# Side-chain swaps in a minibinder against a fungal dynein light chain

A phenylalanine on a β-strand of the target, dynein light chain from Hypocreomycetidae, marks the centre of this site. The starting design, an 88-residue minibinder, meets it with side chains from two strands and a helix.

Target sequence: MSDIKATETPAPREKLEAQIKSADMTEDMQQESIEVAQEAMAKFTIEKDIAQHIKRTFDERKGPTWHCIVGRNFGSFVTHETKHFIYFYLGHCAILLFKTQ

Starting binder sequence: GEDNVFVIVLQKGKKTYIFLLIEPDGVEVVDVDDVTVPPAGKPFKTKSQPLPKNEKDFEKHIEEVEKILKKNSKKLLKQFKKLKKLLK

In silico complex, binder last:
């Protein structure tokens, strides 16, 4: 009967766990950023398309002007609107999402 | 790879400037929603700052960027100094 408990499998790979590296953002919005990124990565493999999906989703839901940059490794210096910045890893992608203006 | 990529986002007044700096001395002024970051070797550190409150605050952001570039790539620092002329 112990094999019945083998249902503790890891979460599916399409729901990658985020590693938040830096944030100036409400917890609700941080979670939303991660969820939209997970959706984008499930639909697209090209980093540019992933970034575009995230940016467009946030512009639509929260108003312009959001910027999203997706890559494997990069450094940055970013100015942003207060409470509207997150930098996190999701799978192999580093995701930078922030609002200006 | 060996190349480092540094993304610089600065705001002066109502204008947002996005520069993509790629070692050894590549530079792109990127107008955009649509940035593609090439694969990079070792990343620079990421720093963020709120929007500058005034011109003095903006100059401090410039100095911080130059400090980071000086520690990581003198060639990119030279390119950034040329780009500073666009920050009007």
């Amino acid at each position: 009967m112990s094999d019945i408990k083998a249902t503790e499998t890891p979460a599916p790979r399409e729901k990658l766990e985020a590693q938040i590296k830096s944030a100036d953002m409400t917890e609700d919005m941080q979670q939303e950023s991660i969820e939209v990124a997970q959706e984008a990565m499930a639909k697209f493999t090209i980093e540019k398309d992933i970034a575009q999906h995230i940016k467009r989703t946030f512009d639509e839901r929260k108003g312009p002007t959001w910027h999203c940059i997706v890559g494997r490794n990069f450094g940055s210096f970013v100015t942003h609107e207060t409470k509207h910045f997150i930098y996190f890893y999701l799978g192999h992608c580093a995701i930078l999402l922030f609002k200006t203006q | 790879g060996e190349d480092n990529v540094f993304v610089i986002v600065l705001q002066k007044g109502k204008k947002t400037y996005i520069f993509l700096l790629i070692e050894p001395d590549g530079v792109e002024v990127v107008d955009v929603d649509d940035v593609t970051v090439p694969p990079a070797g070792k990343p620079f550190k990421t720093k963020s700052q709120p929007l500058p409150k005034n011109e003095k605050d903006f100059e401090k952001h410039i100095e911080e960027v130059e400090k980071i570039l000086k520690k990581n790539s003198k060639k990119l620092l030279k390119q950034f100094k040329k780009l500073k002329k666009l920050l009007k």

All structures here are computer models, and every effect on binding is predicted from them, not measured. Each candidate makes swaps in the template, the best binder so far.

## Strand 1 and its surroundings

Binder strand 1 pairs with the target strand bearing that phenylalanine, F77. The first candidate, V9L/L10M, alters V9, which hydrogen-bonds to the backbone of target F77 and T79 and rests against V78 and F98, and L10, which touches F77. It ranks far lower than the template. No reliable pose emerges, so contacts cannot explain the result, although leucine may be too large for position 9.

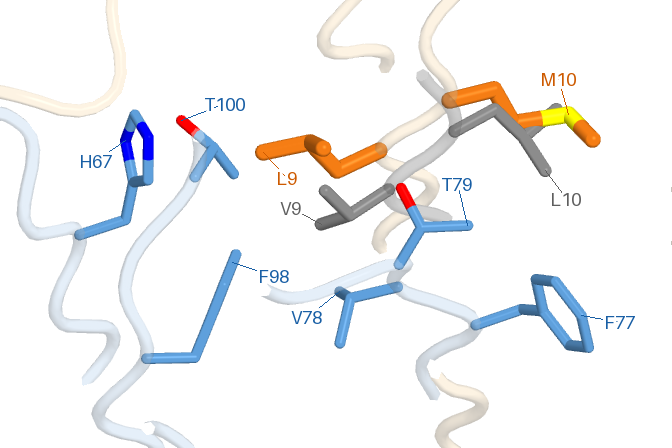
V9L/L10M near target F77, V78, T79 and F98, with old side chains gray, new ones orange and target residues blue. Throughout, dashed lines are the polar contacts of just the one model drawn; the text counts only contacts that most of the models share.

In V7S/D33E, the original valine lies against target F74 and pairs with G75 and F77, while the loop aspartate forms a salt bridge with target K55. Predicted affinity falls sharply, and the binder cannot be placed with confidence. Serine plausibly suits the nonpolar surroundings poorly, but its effect is not separable from that of D33E.

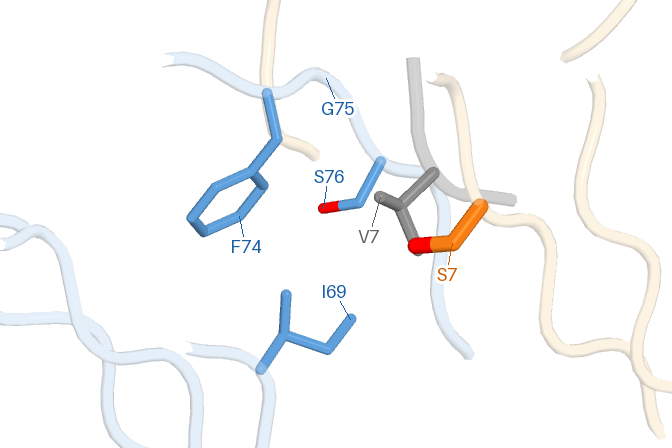
V7S beside target I69, F74, G75 and S76.

V9F/V65W puts aromatic rings in place of the valine next to target V78 and F98 and a helix 1 valine touching target F77. This candidate comes out far behind in the prediction. Without a dependable pose, crowding by either ring remains a conjecture.

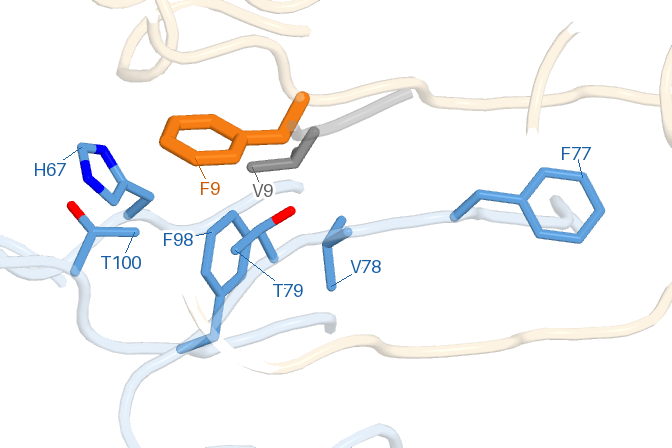
V9F among target F77, V78, T79 and F98.

## Around target F77 and the flanking loops

L51T/E64A changes a loop leucine that contacts target T79, H80 and E81, and a helix glutamate lying against target F77. Predicted binding is essentially unchanged, and the template is retained. Binder T51 loses the packing but keeps the backbone pairing with target H80 and adds a hydrogen bond to that backbone, which may compensate. Binder A64 still reaches F77.

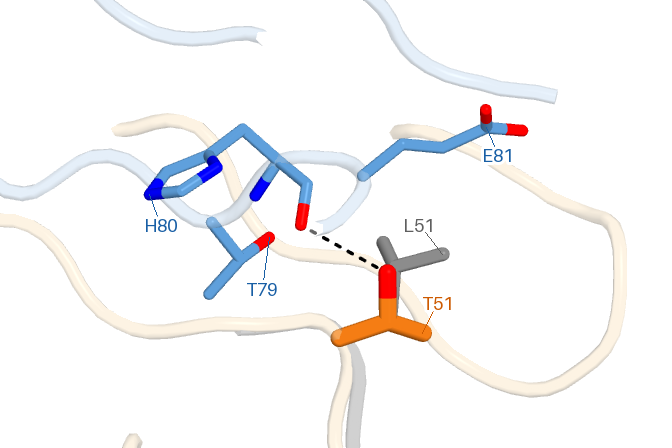
L51T next to target T79, H80 and E81.

L10A/D33W shortens the leucine on target F77 and replaces the aspartate paired with target K55. Predicted binding is greatly reduced. The complex is too uncertain to yield contacts; lost nonpolar surface, lost charge or added bulk could each contribute.

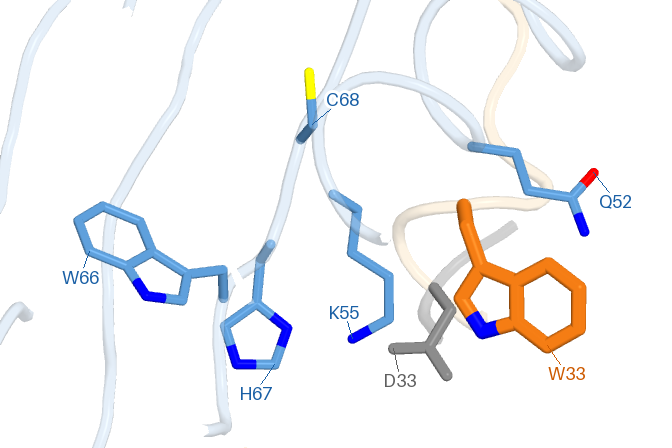
D33W near target Q52, K55, W66 and H67.

In F6Q/V65M, the outgoing phenylalanine covers target G75, S76 and F77, and the valine also meets F77. The candidate ranks much lower. Binder M65 preserves its F77 contact, whereas Q6 loses it, touching G75 and hydrogen-bonding to the S76 backbone. A flat ring probably covers this stretch better than a flexible amide, though neither swap is tested alone.

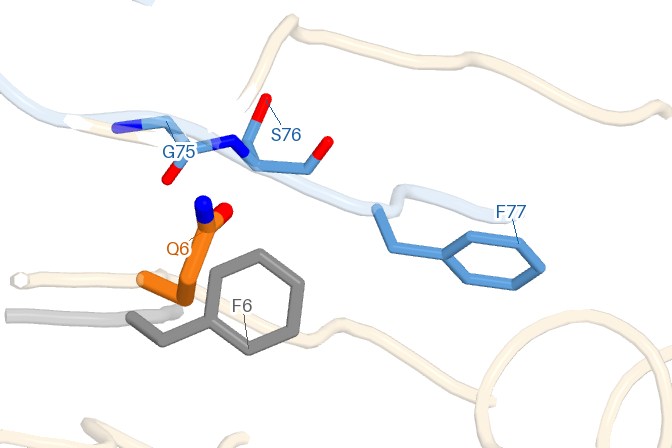
F6Q over target G75, S76 and F77.

## Along the paired strands

K47E/Q49M lies in binder strand 4. K47 pairs with the backbone of target S76 and V78; Q49 pairs with target V78 and H80 and leans on F77. Predicted affinity rises substantially, and both swaps enter the template. The existing contacts persist, and the backbones of binder M49 and L51 gain hydrogen bonds to target T79. Methionine may suit the F77 ring better than glutamine does, but the charge reversal could also contribute.

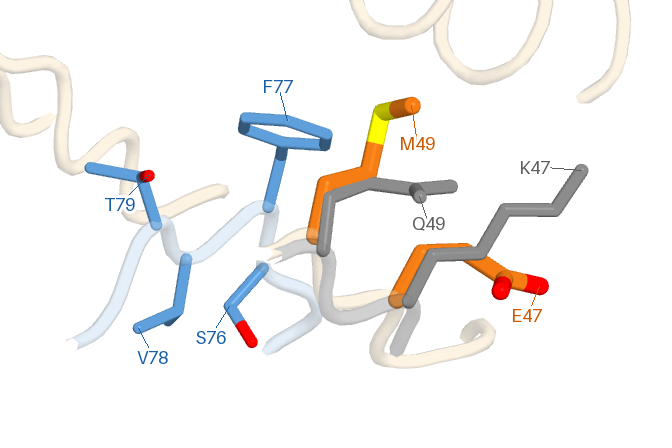
K47E/Q49M along target S76, F77, V78 and T79.

V9S/D34E replaces the valine against target V78 and F98, along with an aspartate that forms a salt bridge with target K48 in this template. The pair is expected to hurt considerably. Binder S9 hydrogen-bonds to the T79 backbone but loses the strand pairing there and the F98 contact, while E34 shifts to target A51 and Q52. Binder residues 49 to 51 also lose their bonds to T79. Together with the leucine and phenylalanine candidates, this suggests that position 9 favors a compact nonpolar group.

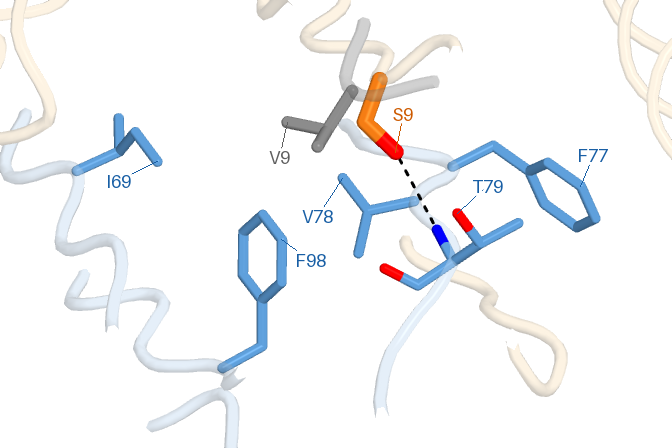
V9S beside target V78, T79 and F98.

K45E/M49A alters a lysine that only grazes target G75 and S76, and the methionine on target F77. It ranks lower than the template. Binder E45 remains peripheral, and A49 keeps its strand pairing but loses the F77 contact and the T79 bond. Alanine is probably too short, although the salt bridge from binder D34 to target K48 disappears as well.

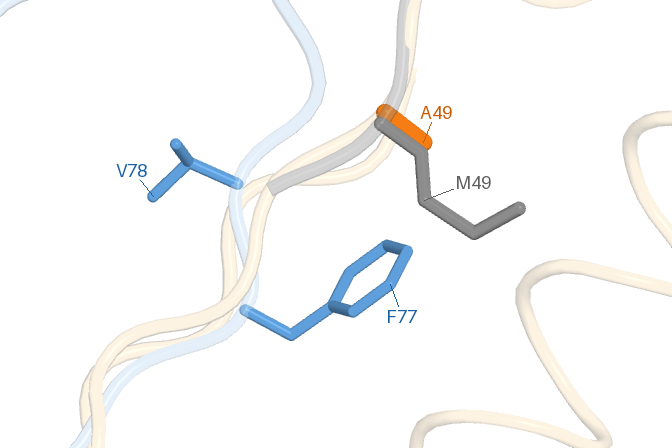
M49A near target F77 and V78.

V7F/T36L enlarges the valine that here contacts target I69 and F74, and replaces a loop threonine at the fringe of target K48. The candidate comes out ahead in the prediction and becomes the template. Binder F7 retains those contacts and extends to target S76, V78 and L96. Binder L36 touches I69 and pairs with the backbone of target C68 and V70, while its neighbour V35 settles against target A51, Q52 and K55. Fuller packing and the new pairing seem to outweigh the loss of the salt bridge to target K48; neither swap can be credited alone.

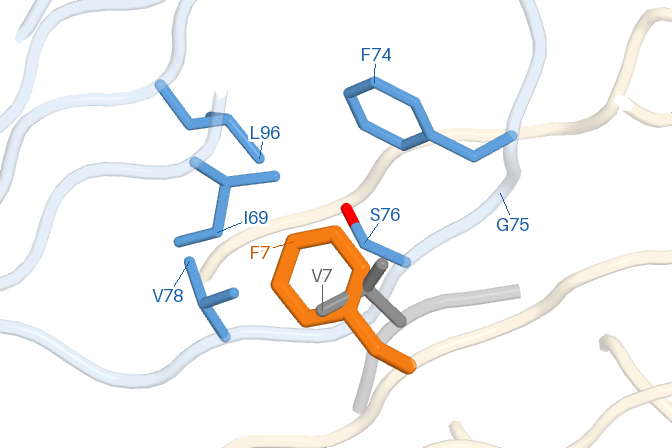
V7F among target I69, F74, S76, V78 and L96.

## The target I69–F74 surface and neighbouring strands

In V5I/K42R, the valine sits against target F74 and pairs with G75, and the lysine brushes target N73 and F74. Predicted affinity falls steeply. Binder I5 keeps the pairing but loses F74, R42 makes no lasting contact, and binder G41 no longer pairs with target N73. Even these conservative swaps may disturb the fit of the binder loop.

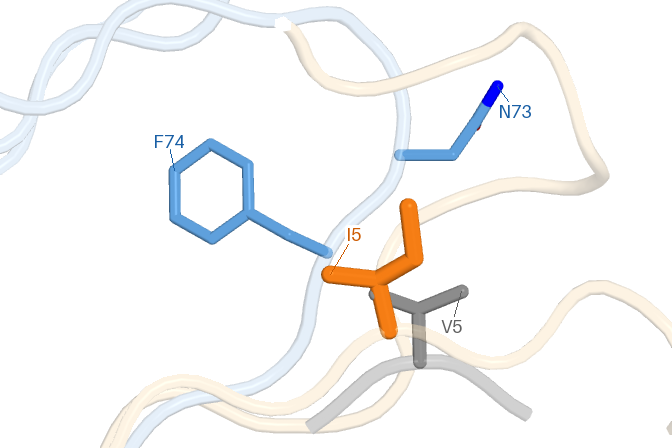
V5I beside target N73 and F74.

F7W/E64I exchanges the phenylalanine spanning target I69, F74, S76, V78 and L96, and the glutamate on target F77. Predicted binding is reduced. Binder W7 stays paired but packs only against I69 and F74, while I64 still meets F77. Since alanine appeared tolerable at position 64, a poor fit of the larger indole ring is the likelier cause.

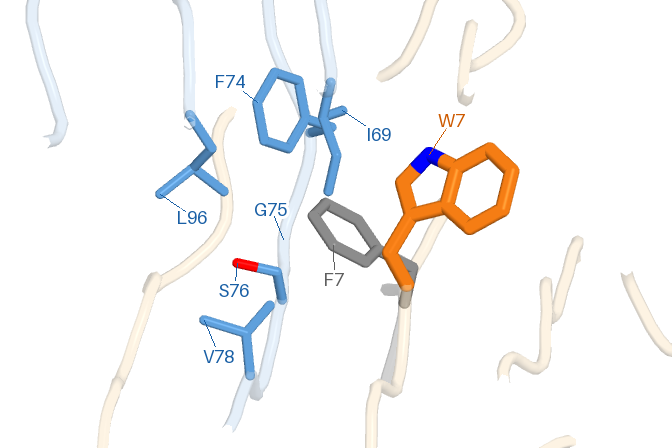
F7W with target I69, F74, V78 and L96.

P38G/K45S replaces a proline resting on target I69 and F74 and a lysine whose backbone now pairs with target S76. This candidate ranks far below the template. Binder S45 keeps that pairing, but G38 trades the packing for a backbone bond to target V70, and binder F6 loses contact with S76 and F77. Glycine removes both nonpolar surface and rigidity, which may loosen the loop.

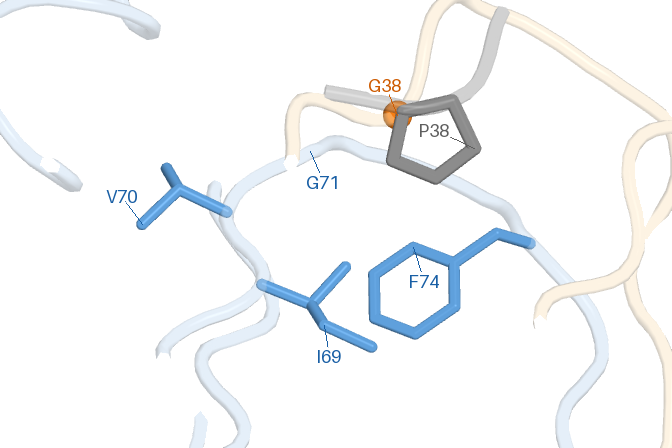
P38G near target I69, V70, G71 and F74.

F7H/T46L changes the ring reaching from target I69 to L96, and a threonine that hydrogen-bonds to target S76 and touches Y87 and L96. It comes out far behind in the prediction. Binder H7 keeps its pairing but packs only against I69; L46 retains its packing without the hydrogen bond. Binder L36 also loses its backbone pairing. Both swaps may mismatch their surroundings, one adding polarity to a nonpolar patch and the other removing a bonded hydroxyl.

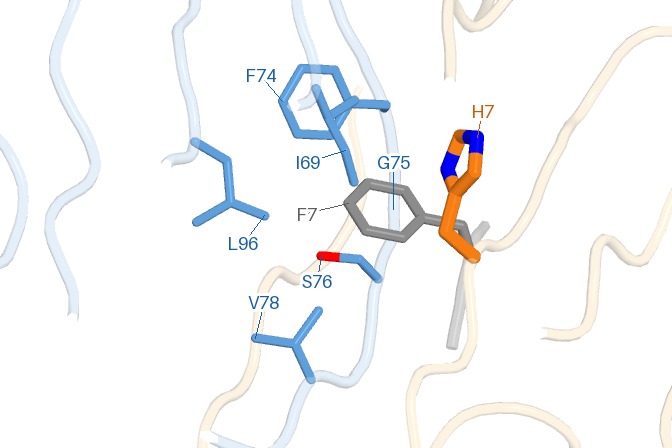
F7H among target I69, F74, V78 and L96.

I18S/M49H involves a strand 2 isoleucine in marginal contact with target H67 and the methionine against target F77. Predicted binding is strongly reduced. Binder S18 has no persistent target contact, and H49 still touches F77, but the backbone bonds from binder residues 49 to 51 to target T79 vanish. Histidine may seat this segment less well, and serine may weaken the binder's own packing.

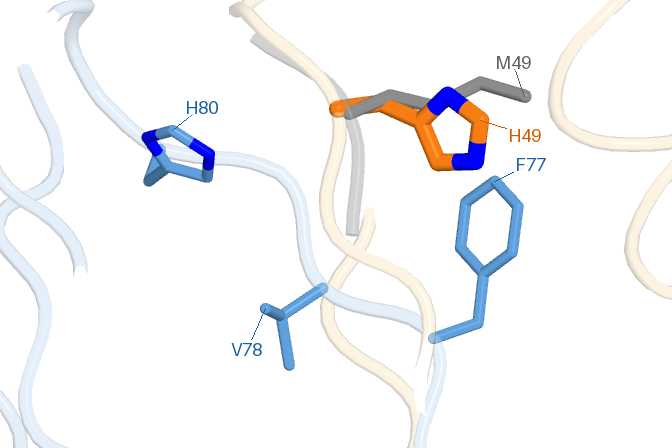
M49H beside target F77, V78 and H80.

P38F/K45E swaps the proline on target I69 and F74 and the lysine paired with target S76. Predicted affinity falls by a wide margin. Binder E45 remains paired, but F38 leaves the proline's site and only skims target E47, R72 and N73, and binder L36 loses its bond to target C68. As with glycine, the loss of proline's shape may matter, although both candidates also change binder K45.

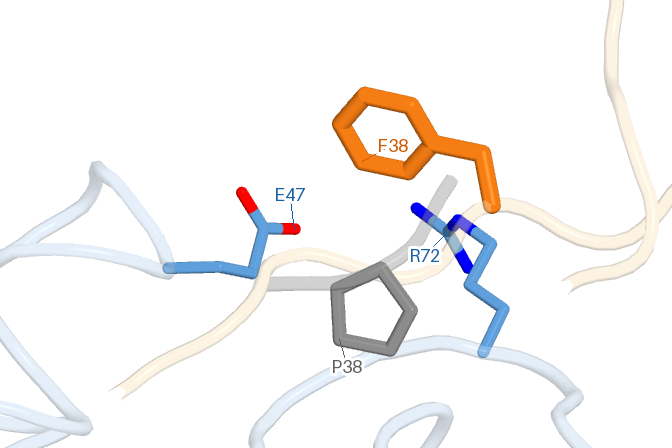
P38F near target E47 and R72, with the old binder superimposed on the new pose.

## The interface as a whole

The best design carries V7F/T36L/K47E/Q49M. It ranks far higher than the starting binder, and its interface is modelled with confidence.

Final binder sequence: GEDNVFFIVLQKGKKTYIFLLIEPDGVEVVDVDDVLVPPAGKPFKTESMPLPKNEKDFEKHIEEVEKILKKNSKKLLKQFKKLKKLLK

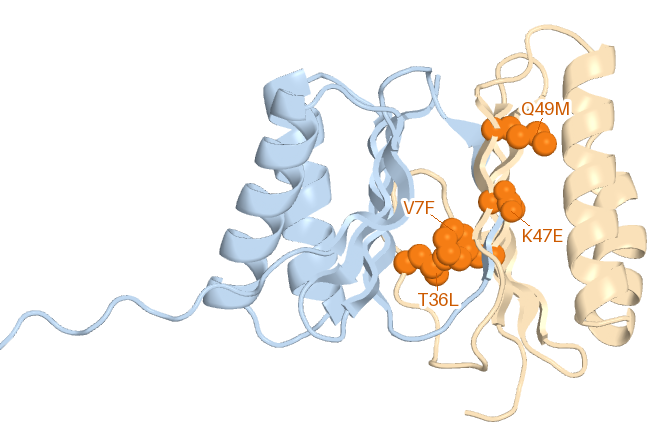
The final complex, with the target pale blue, the binder pale orange and side chains that differ from the start as orange spheres.

The predictions favor a binder whose strands pair with the target backbone from G75 to H80 and whose nonpolar side chains cover the adjacent surface. Because swaps come in pairs, preferences at single positions are inferences. Around target F77, they point to an aromatic ring at binder position 6, leucine at 10, methionine at 49 (accompanied by glutamate at 47) and valine at 65. At binder position 7, phenylalanine spans target I69 to L96 better than valine, histidine or tryptophan does. Compact valines suit binder positions 5 and 9, and a hydrogen-bonding threonine suits 46. In the binder loop, leucine at 36 and proline at 38 are favored against target I69, while positions 51 and 64 appear more tolerant.

The predictions disfavor polar groups at binder positions 6, 7 and 9, extra bulk at 9, alanine or histidine at 49, and replacement of P38. Lower-ranking candidates often keep their strand pairing, so side-chain fit appears to be needed as well.